# Nanobody mutations at a helical face of ParA

The nanobody covered a helical surface of the chromosome partitioning protein ParA from Gammaproteobacteria, where exposed hydrophobic side chains lay among acidic and basic ones. The structures and binding effects described here, however plausible, are only computed predictions.

Target sequence: MFAKLKHLFQSEKTPERPVNENSEEAESLQAEITRLESGLQNNPADTGIQKQLMVKYTQAVKIFSAYKPYRHRVDDIFMRMDELRNTIRKNI

Starting nanobody (VHH): EVQLVESGGGLVQAGGSLGLSCSASGLDFSIAIFGWYRQAPGKQREFVARIYISDKTEYADTVKGRFTISRDNAKNTVYLQMNSLKPEDTAVYYCSSRDIFGNDYWGQGTLVTVSS

Folding the sequences together gives this model.
């Protein structure tokens, strides 16, 4: 089951652990964000997706900022959090 | 409580250099965006520089090539190095930050005066 995301988004590196835990977690989180963003694009007012996205964005900022190979992705996520927060405020 | 405290302002001759510091407390420094703004007497506050979580930087066109924003996560401090200063750089300089929750914070400002 979770092998679907881990192996789809990982480069082949180590024999028994193809990537370290931080890289696996980061790629899995990125994939989940991409899926949720697609779902939100199809249904922009879905509060369930909005809430899940906000949780995942927060996790991603913390993980990507702390792990140097992913730090370059963090600014885009931060900006997307701001945009989503503004969208949520407008819809109340 | 979040606090941003600017220091390093003062009087400097045109063509000179000055370094500003902004000490931040009460927020998670490494996952916040920081910026410098300035306000000259009788004018609107204007953007000067910004540093993102990745350390990517942005500058106003009027300061590009002369000013450098940087930060030190270990010291919780943001810097603005100002070189080739002009009289029109005279302003109160404000440190700013935005956290991951969308809150904006401002310092009290530090005065920079550039004399001819």
């Amino acid at each position: 089951m979770f092998a679907k995301l881990k192996h789809l988004f990982q480069s082949e590196k180590t024999p028994e652990r193809p990537v370290n835990e931080n890289s696996e977690e980061a790629e899995s989180l990125q994939a989940e964000i991409t899926r949720l963003e697609s779902g939100l694009q199809n249904n922009p007012a879905d509060t369930g997706i909005q809430k899940q996205l906000m949780v995942k964005y927060t996790q991603a900022v913390k993980i990507f900022s702390a792990y140097k190979p992913y730090r370059h992705r963090v600014d885009d996520i931060f900006m997307r959090m701001d945009e989503l927060r503004n969208t949520i405020r407008k819809n109340i | 409580e979040v606090q941003l405290v600017e220091s390093g302002g003062g009087l400097v001759q045109a063509g000179g250099s000055l370094g500003l510091s902004c000490s931040a407390s009460g927020l998670d420094f490494s996952i916040a965006i920081f910026g410098w703004y300035r306000q000259a007497p009788g004018k609107q506050r204007e953007f000067v520089a910004r540093i993102y979580i990745s350390d990517k930087t942005e500058y106003a066109d009027t300061v590009k090539g002369r000013f450098t924003i940087s930060r030190d996560n270990a010291k919780n401090t943001v810097y603005l190095q100002m070189n080739s200063l002009k009289p029109e750089d005279t302003a109160v300089y404000y440190c700013s930050s935005r956290d991951i929750f969308g809150n904006d914070y401002w310092g009290q400002g530090t005065l920079v005066t550039v004399s001819s």

Residues were numbered sequentially along each chain, without an antibody numbering scheme. Initially, binder Ile33 (CDR1), Ile53 (CDR2), Arg98 and Ile100 (CDR3) surrounded target Phe78, while binder Ile31 lay against target Val61. CDR2 hydrogen-bonded to target Arg71 and Asp75, and CDR3 reached target Asp82 and Arg85. Each variant was built on and compared with the working design, the best one so far.

## D99W/F101Y

D99W/F101Y in CDR3 was predicted to be unfavorable for ParA binding. Trp99, like the aspartate, only grazed target Phe78. Tyr101 lost the backbone hydrogen bond from Phe101 to target Arg85 and merely brushed target Thr58 and Lys62. Added packing by binder Arg98 and Ile100 apparently did not compensate.

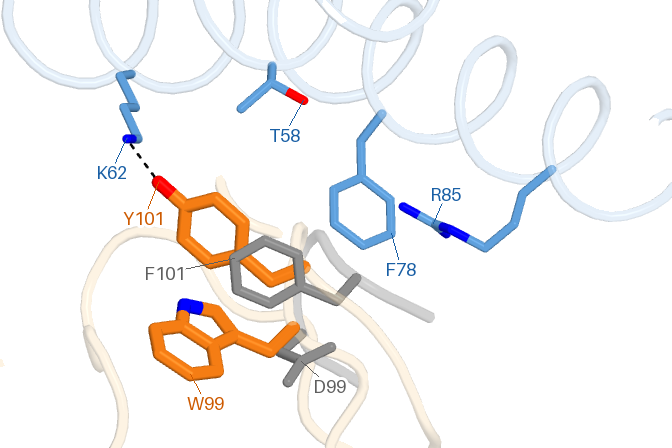
F101Y and D99W with target Thr58, Lys62, Phe78 and Arg85; in close-ups, old side chains are gray, new ones orange and target residues blue. Each close-up shows one of several predicted models, with close polar atoms joined by dashes; some don't hold up in repeat predictions, and the text doesn't count them.

## Y52V/I53V

When Y52V/I53V was introduced into CDR2, predicted binding weakened. Both valines kept their predecessors' contacts, including those with target Asp75, but binder Arg98 stopped packing against target Phe78. The smaller side chains may have seated the binder less snugly.

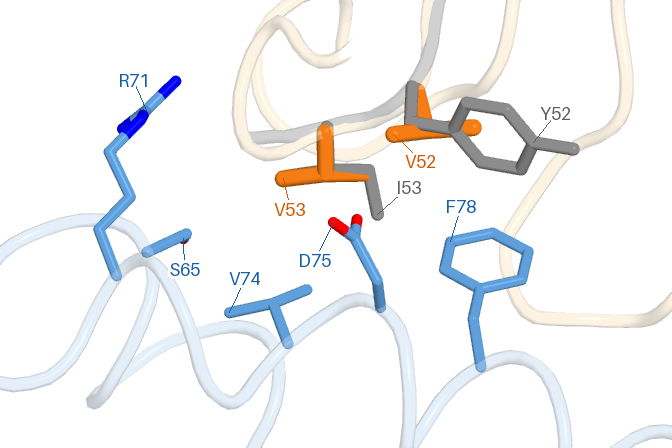
I53V and Y52V near target Val74, Asp75 and Phe78, with the old binder laid onto the new pose.

## I53L/D99I

With I53L/D99I, expected affinity fell sharply, and no reliable pose emerged. Ile53 had packed against target Val74 and Phe78, whereas Asp99 had been peripheral. Either mutation could have been responsible.

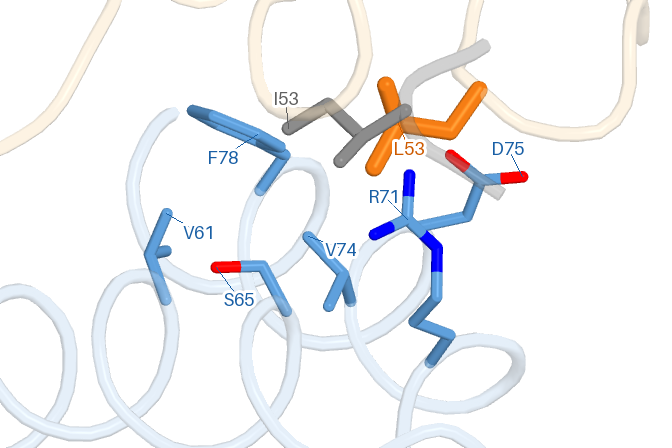
I53L with target Arg71, Val74, Asp75 and Phe78.

## I53T/F101Y

I53T/F101Y was computed to be strongly unfavorable, leaving the binder's placement uncertain. Threonine brought a hydroxyl to a position that had faced hydrophobic target Val74 and Phe78, a plausible cost that could not be separated from the CDR3 mutation.

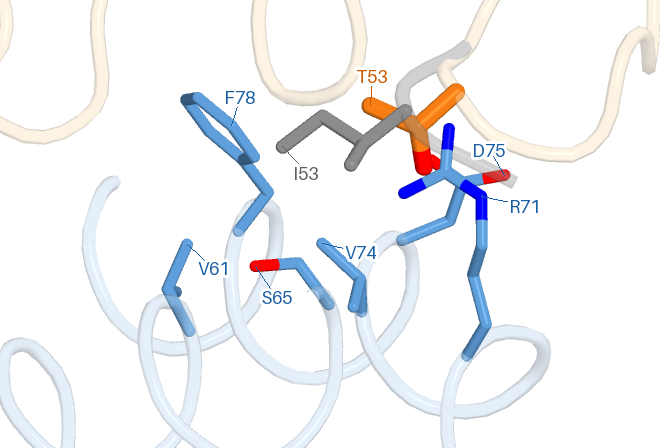
I53T with target Arg71, Val74, Asp75 and Phe78.

## I53L/S54T

Introducing I53L/S54T left modelled binding essentially unchanged, and the starting design was retained. Leu53 reproduced the isoleucine's contacts. Thr54 preserved the serine's hydrogen bonds to target Asp75 and added packing there. This tolerance of leucine cast suspicion on D99I in the earlier pair.

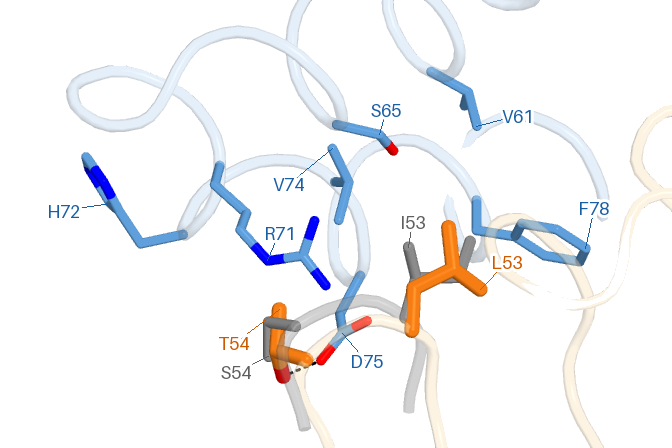
I53L and S54T with target Arg71, Val74, Asp75 and Phe78.

## R98L/D99P

R98L/D99P lowered predicted affinity greatly, and the complex could not be modelled with confidence. Arg98 had packed on target Phe78 and formed a salt bridge with target Asp82. Leucine could not supply that charge, and proline may have distorted CDR3.

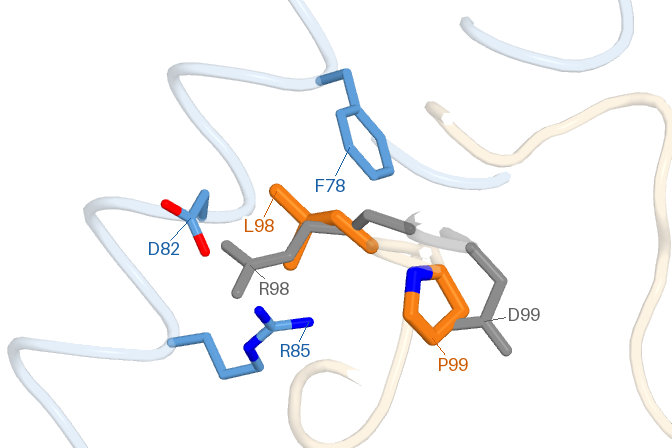
R98L and D99P with target Phe78, Asp82 and Arg85.

## S30R/G102E

S30R/G102E was predicted to be highly unfavorable and gave no dependable pose. Binder Ser30 had lightly touched target Arg71, and binder Gly102 had skirted target Asp82 and Arg85. Each mutation put a larger side chain near a like charge, possibly causing repulsion or crowding.

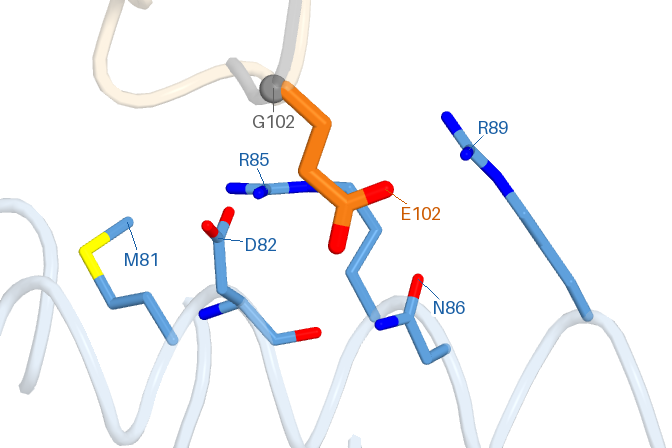
G102E near target Asp82 and Arg85, with the variant laid onto the earlier design's pose.

## I33P/K56T

When I33P/K56T was introduced, computed binding weakened markedly, with no well-defined arrangement of the chains. The mutations removed an isoleucine that packed on target Phe78 and a positive charge near target Asp75. Proline may also have disturbed the CDR1 backbone.

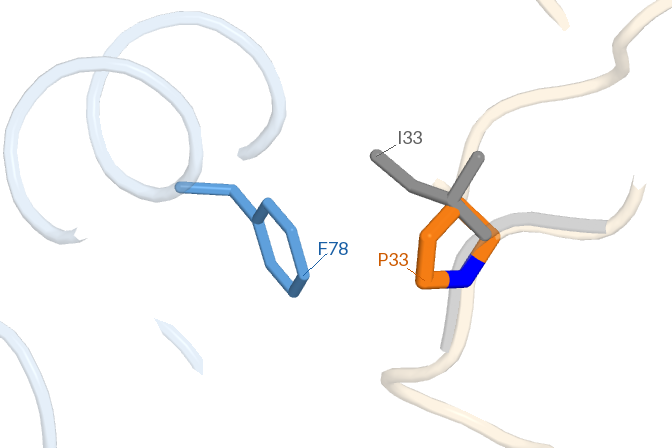
I33P near target Phe78, with the variant laid onto the earlier design's pose.

## I31T/I53P

For I31T/I53P, expected affinity was much lower and the pose unresolved. Threonine made the binder's contact point for target Val61 more polar. Proline, which lacks an amide hydrogen, may have disrupted the CDR2 backbone bonding to target Arg71 and Asp75.

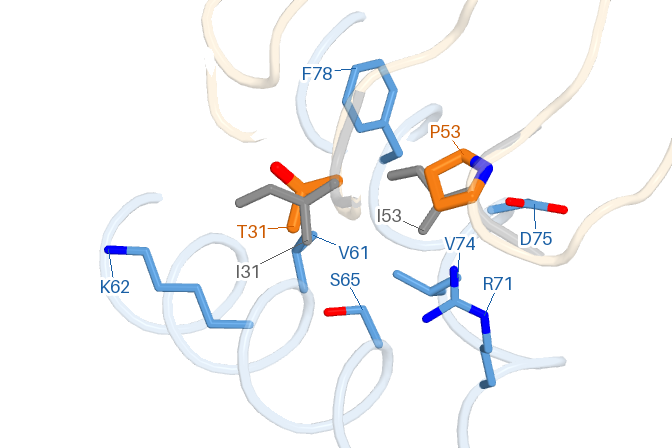
I53P and I31T near target Val61, Arg71, Asp75 and Phe78, with the variant laid onto the earlier design's pose.

## D55G/E58K

D55G/E58K had no appreciable predicted effect and was not adopted. Neither CDR2 position contacted ParA steadily, before or after. Binder Ile31 gained packing on target Lys62. Target Arg71 lost its hydrogen bond to the binder's Ile53 backbone, but also its like-charge encounter with the binder's own framework Arg71. These shifts may have offset one another.

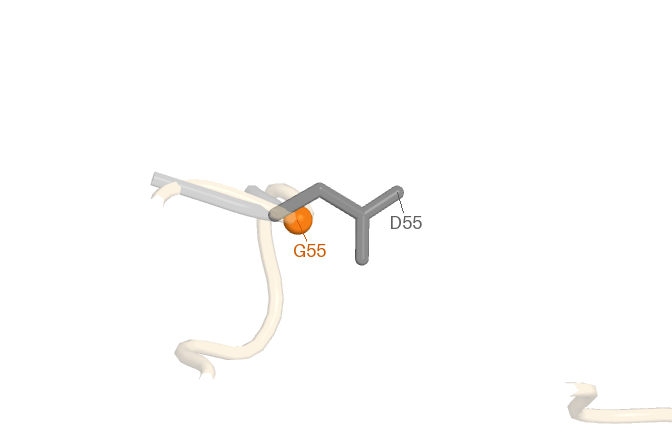
D55G, with no target residue close enough to be drawn.

## S54Y/D99Y

Introducing S54Y/D99Y substantially weakened modelled binding and yielded no trustworthy complex. Ser54 had hydrogen-bonded to target Asp75 through both backbone and side chain, and tyrosine was perhaps too bulky to do so. The contribution of Tyr99 was unknown.

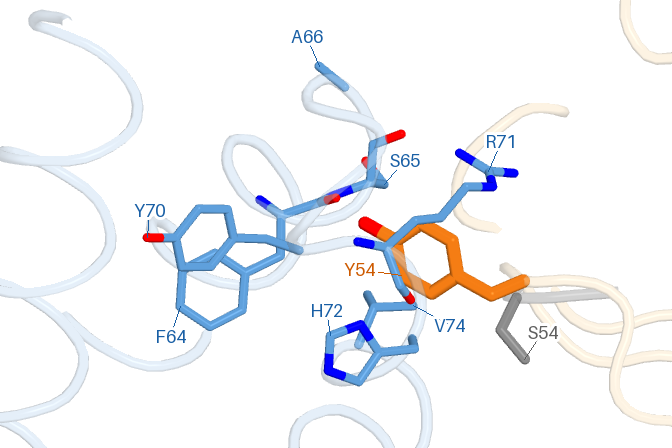
S54Y near target Ser65, Arg71 and Val74, with the variant laid onto the earlier design's pose.

## S30Y/S54N

With S30Y/S54N, predicted affinity dropped steeply, and the binder could not be placed reliably. Asparagine may have lacked the short hydroxyl geometry that serine and threonine offered target Asp75. Tyr30 also added bulk near target Arg71.

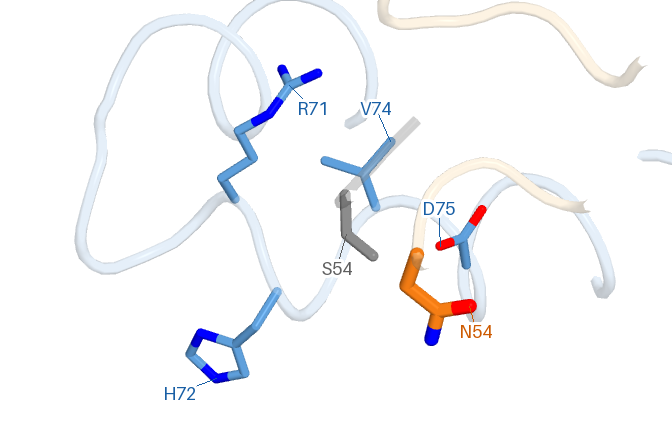
S54N with target Arg71, His72, Val74 and Asp75.

## K56R/F101N

K56R/F101N was computed to be favorable and became the working design. Lys56 had scarcely reached target Asp75, whereas Arg56 formed a salt bridge, plausibly helped by its longer reach and broad guanidinium group. Asn101 kept the backbone hydrogen bond to target Arg85, which evidently needed no aromatic ring. Binder Ile100 traded target Phe78 for Thr58 and Val61, and binder Ile31 gained target Lys62. Neither mutation was tested alone.

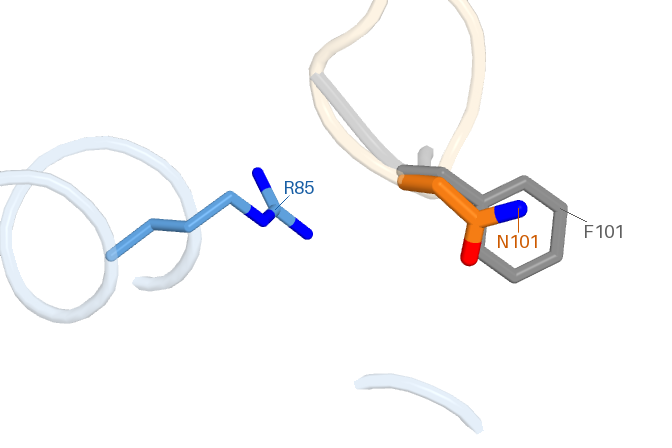
F101N with target Arg85.

## D55N/I100L

When D55N/I100L was added, predicted binding weakened. In the new working design, binder Asp55 formed a salt bridge with target Arg71, which neutral Asn55 lost. Leu100 kept target Val61, Met81 and Arg85 but exchanged Thr58 for Phe78. Either change could have contributed.

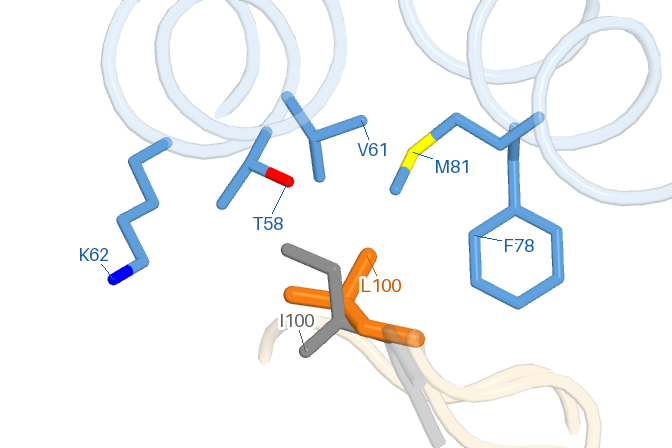
I100L with target Thr58, Val61, Lys62, Phe78 and Met81.

## I33F/I53V

I33F/I53V lowered expected affinity considerably. Phe33 still packed on target Phe78, and Val53 on target Val74 and Phe78, but position 53 no longer made backbone hydrogen bonds. Reshaping two side chains against the same ring may have displaced CDR2.

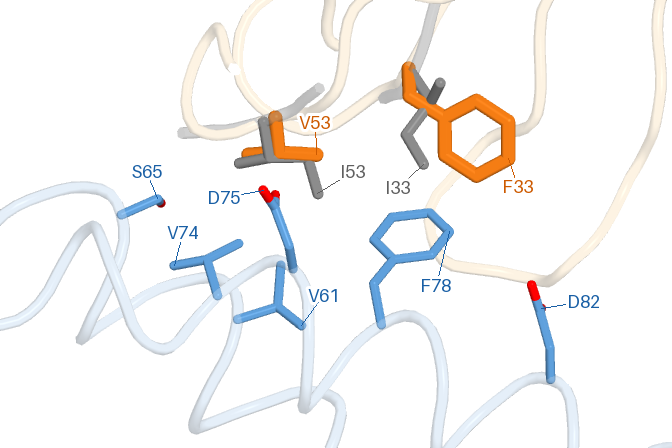
I53V and I33F with target Val74, Asp75 and Phe78.

## I33H/D55N

I33H/D55N was predicted to be unfavorable. His33 retained the contact with target Phe78, although its polar ring was probably a poorer partner than isoleucine. Asn55 again gave up the salt bridge to target Arg71.

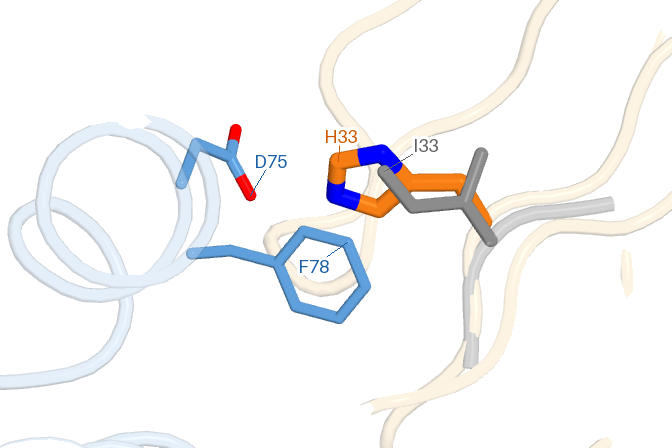
I33H with target Asp75 and Phe78.

## D55G/D99Y

Introducing D55G/D99Y improved modelled binding, and this variant became the working design. The contacts did not explain the gain: Gly55 lost the salt bridge to target Arg71, Tyr99 only brushed target Phe78 as Asp99 had, and binder Asn101 lost its hydrogen bond to target Arg85. The bridge was thus dispensable here. Removing two acidic residues near target Asp75 and Asp82, or altering loop shape, may have helped.

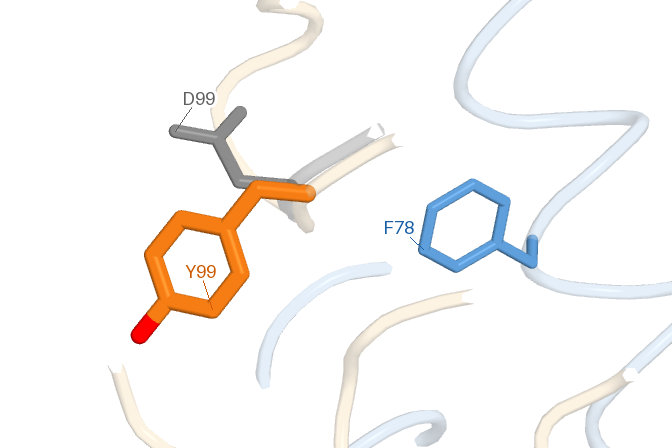
D99Y with target Phe78.

## I53V/G102S

With I53V/G102S, computed affinity was far lower, and no convincing pose was found. Ile53 had packed on target Ser65, Val74 and Phe78, which the shorter valine may have filled poorly. Ser102 added a side chain where glycine had just touched target Asp82 and Arg85.

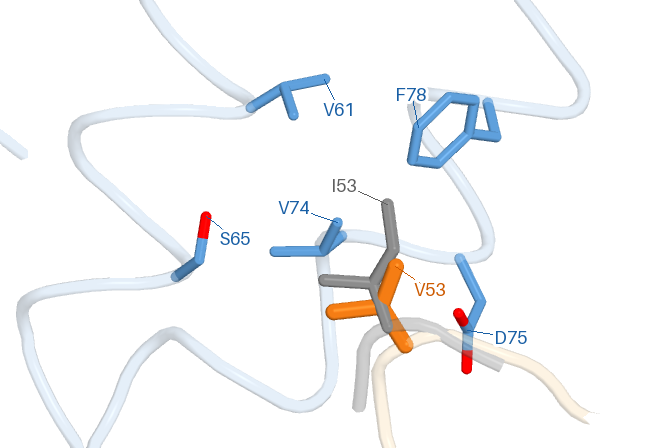
I53V with target Ser65, Val74, Asp75 and Phe78.

## E58K/Y99D

E58K/Y99D was predicted to be unfavorable, although binder Asn101 regained its bond to target Arg85. Position 58 stayed clear of ParA, and position 99 remained marginal to target Phe78. Since E58K had been tolerated alongside D55G earlier, losing Tyr99 was the likelier cause, though the contacts offered no mechanism.

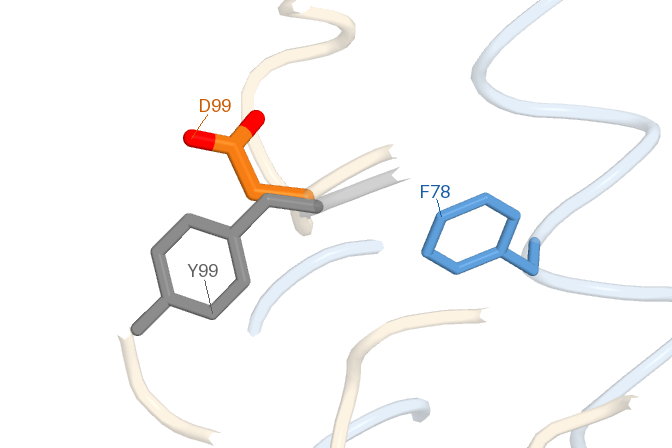
Y99D with target Phe78.

## The resulting design

The best design overall carried D55G/K56R/D99Y/F101N. Its predicted binding was far better than that of the starting nanobody, and its modelled interface was moderately confident.

Final sequence: EVQLVESGGGLVQAGGSLGLSCSASGLDFSIAIFGWYRQAPGKQREFVARIYISGRTEYADTVKGRFTISRDNAKNTVYLQMNSLKPEDTAVYYCSSRYINGNDYWGQGTLVTVSS

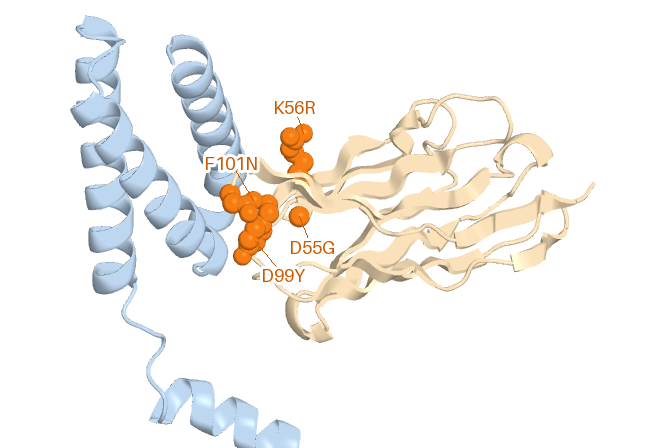
The whole final complex, with ParA pale blue, the binder pale orange and side chains that differ from the start as orange spheres.

## What the predictions favored on this surface

The predictions favored aliphatic side chains against the target's hydrophobic patch: binder Ile33 on Phe78, Ile53 on Ser65, Val74 and Phe78, Ile31 on Val61 and Lys62, and Ile100 on Thr58, Val61, Lys62 and Met81. Leucine was tolerated at position 53 in one pairing.

Target Asp75 was best served by binder Tyr52 packing, the backbone of positions 53 and 54, a small hydroxyl side chain at 54 and arginine at 56. Binder Arg98 linked target Phe78 and Asp82, and the Ile100 backbone held target Arg85. Gly55, Tyr99 and Asn101 belonged to the favored combination without making firm contacts in it.

The predictions argued against valine, threonine or proline at binder position 53, rings at 33, larger residues than threonine at 54, replacing Arg98, and enlarging Ser30 or Gly102. Because every variant carried two mutations, these preferences remained inferences about individual positions.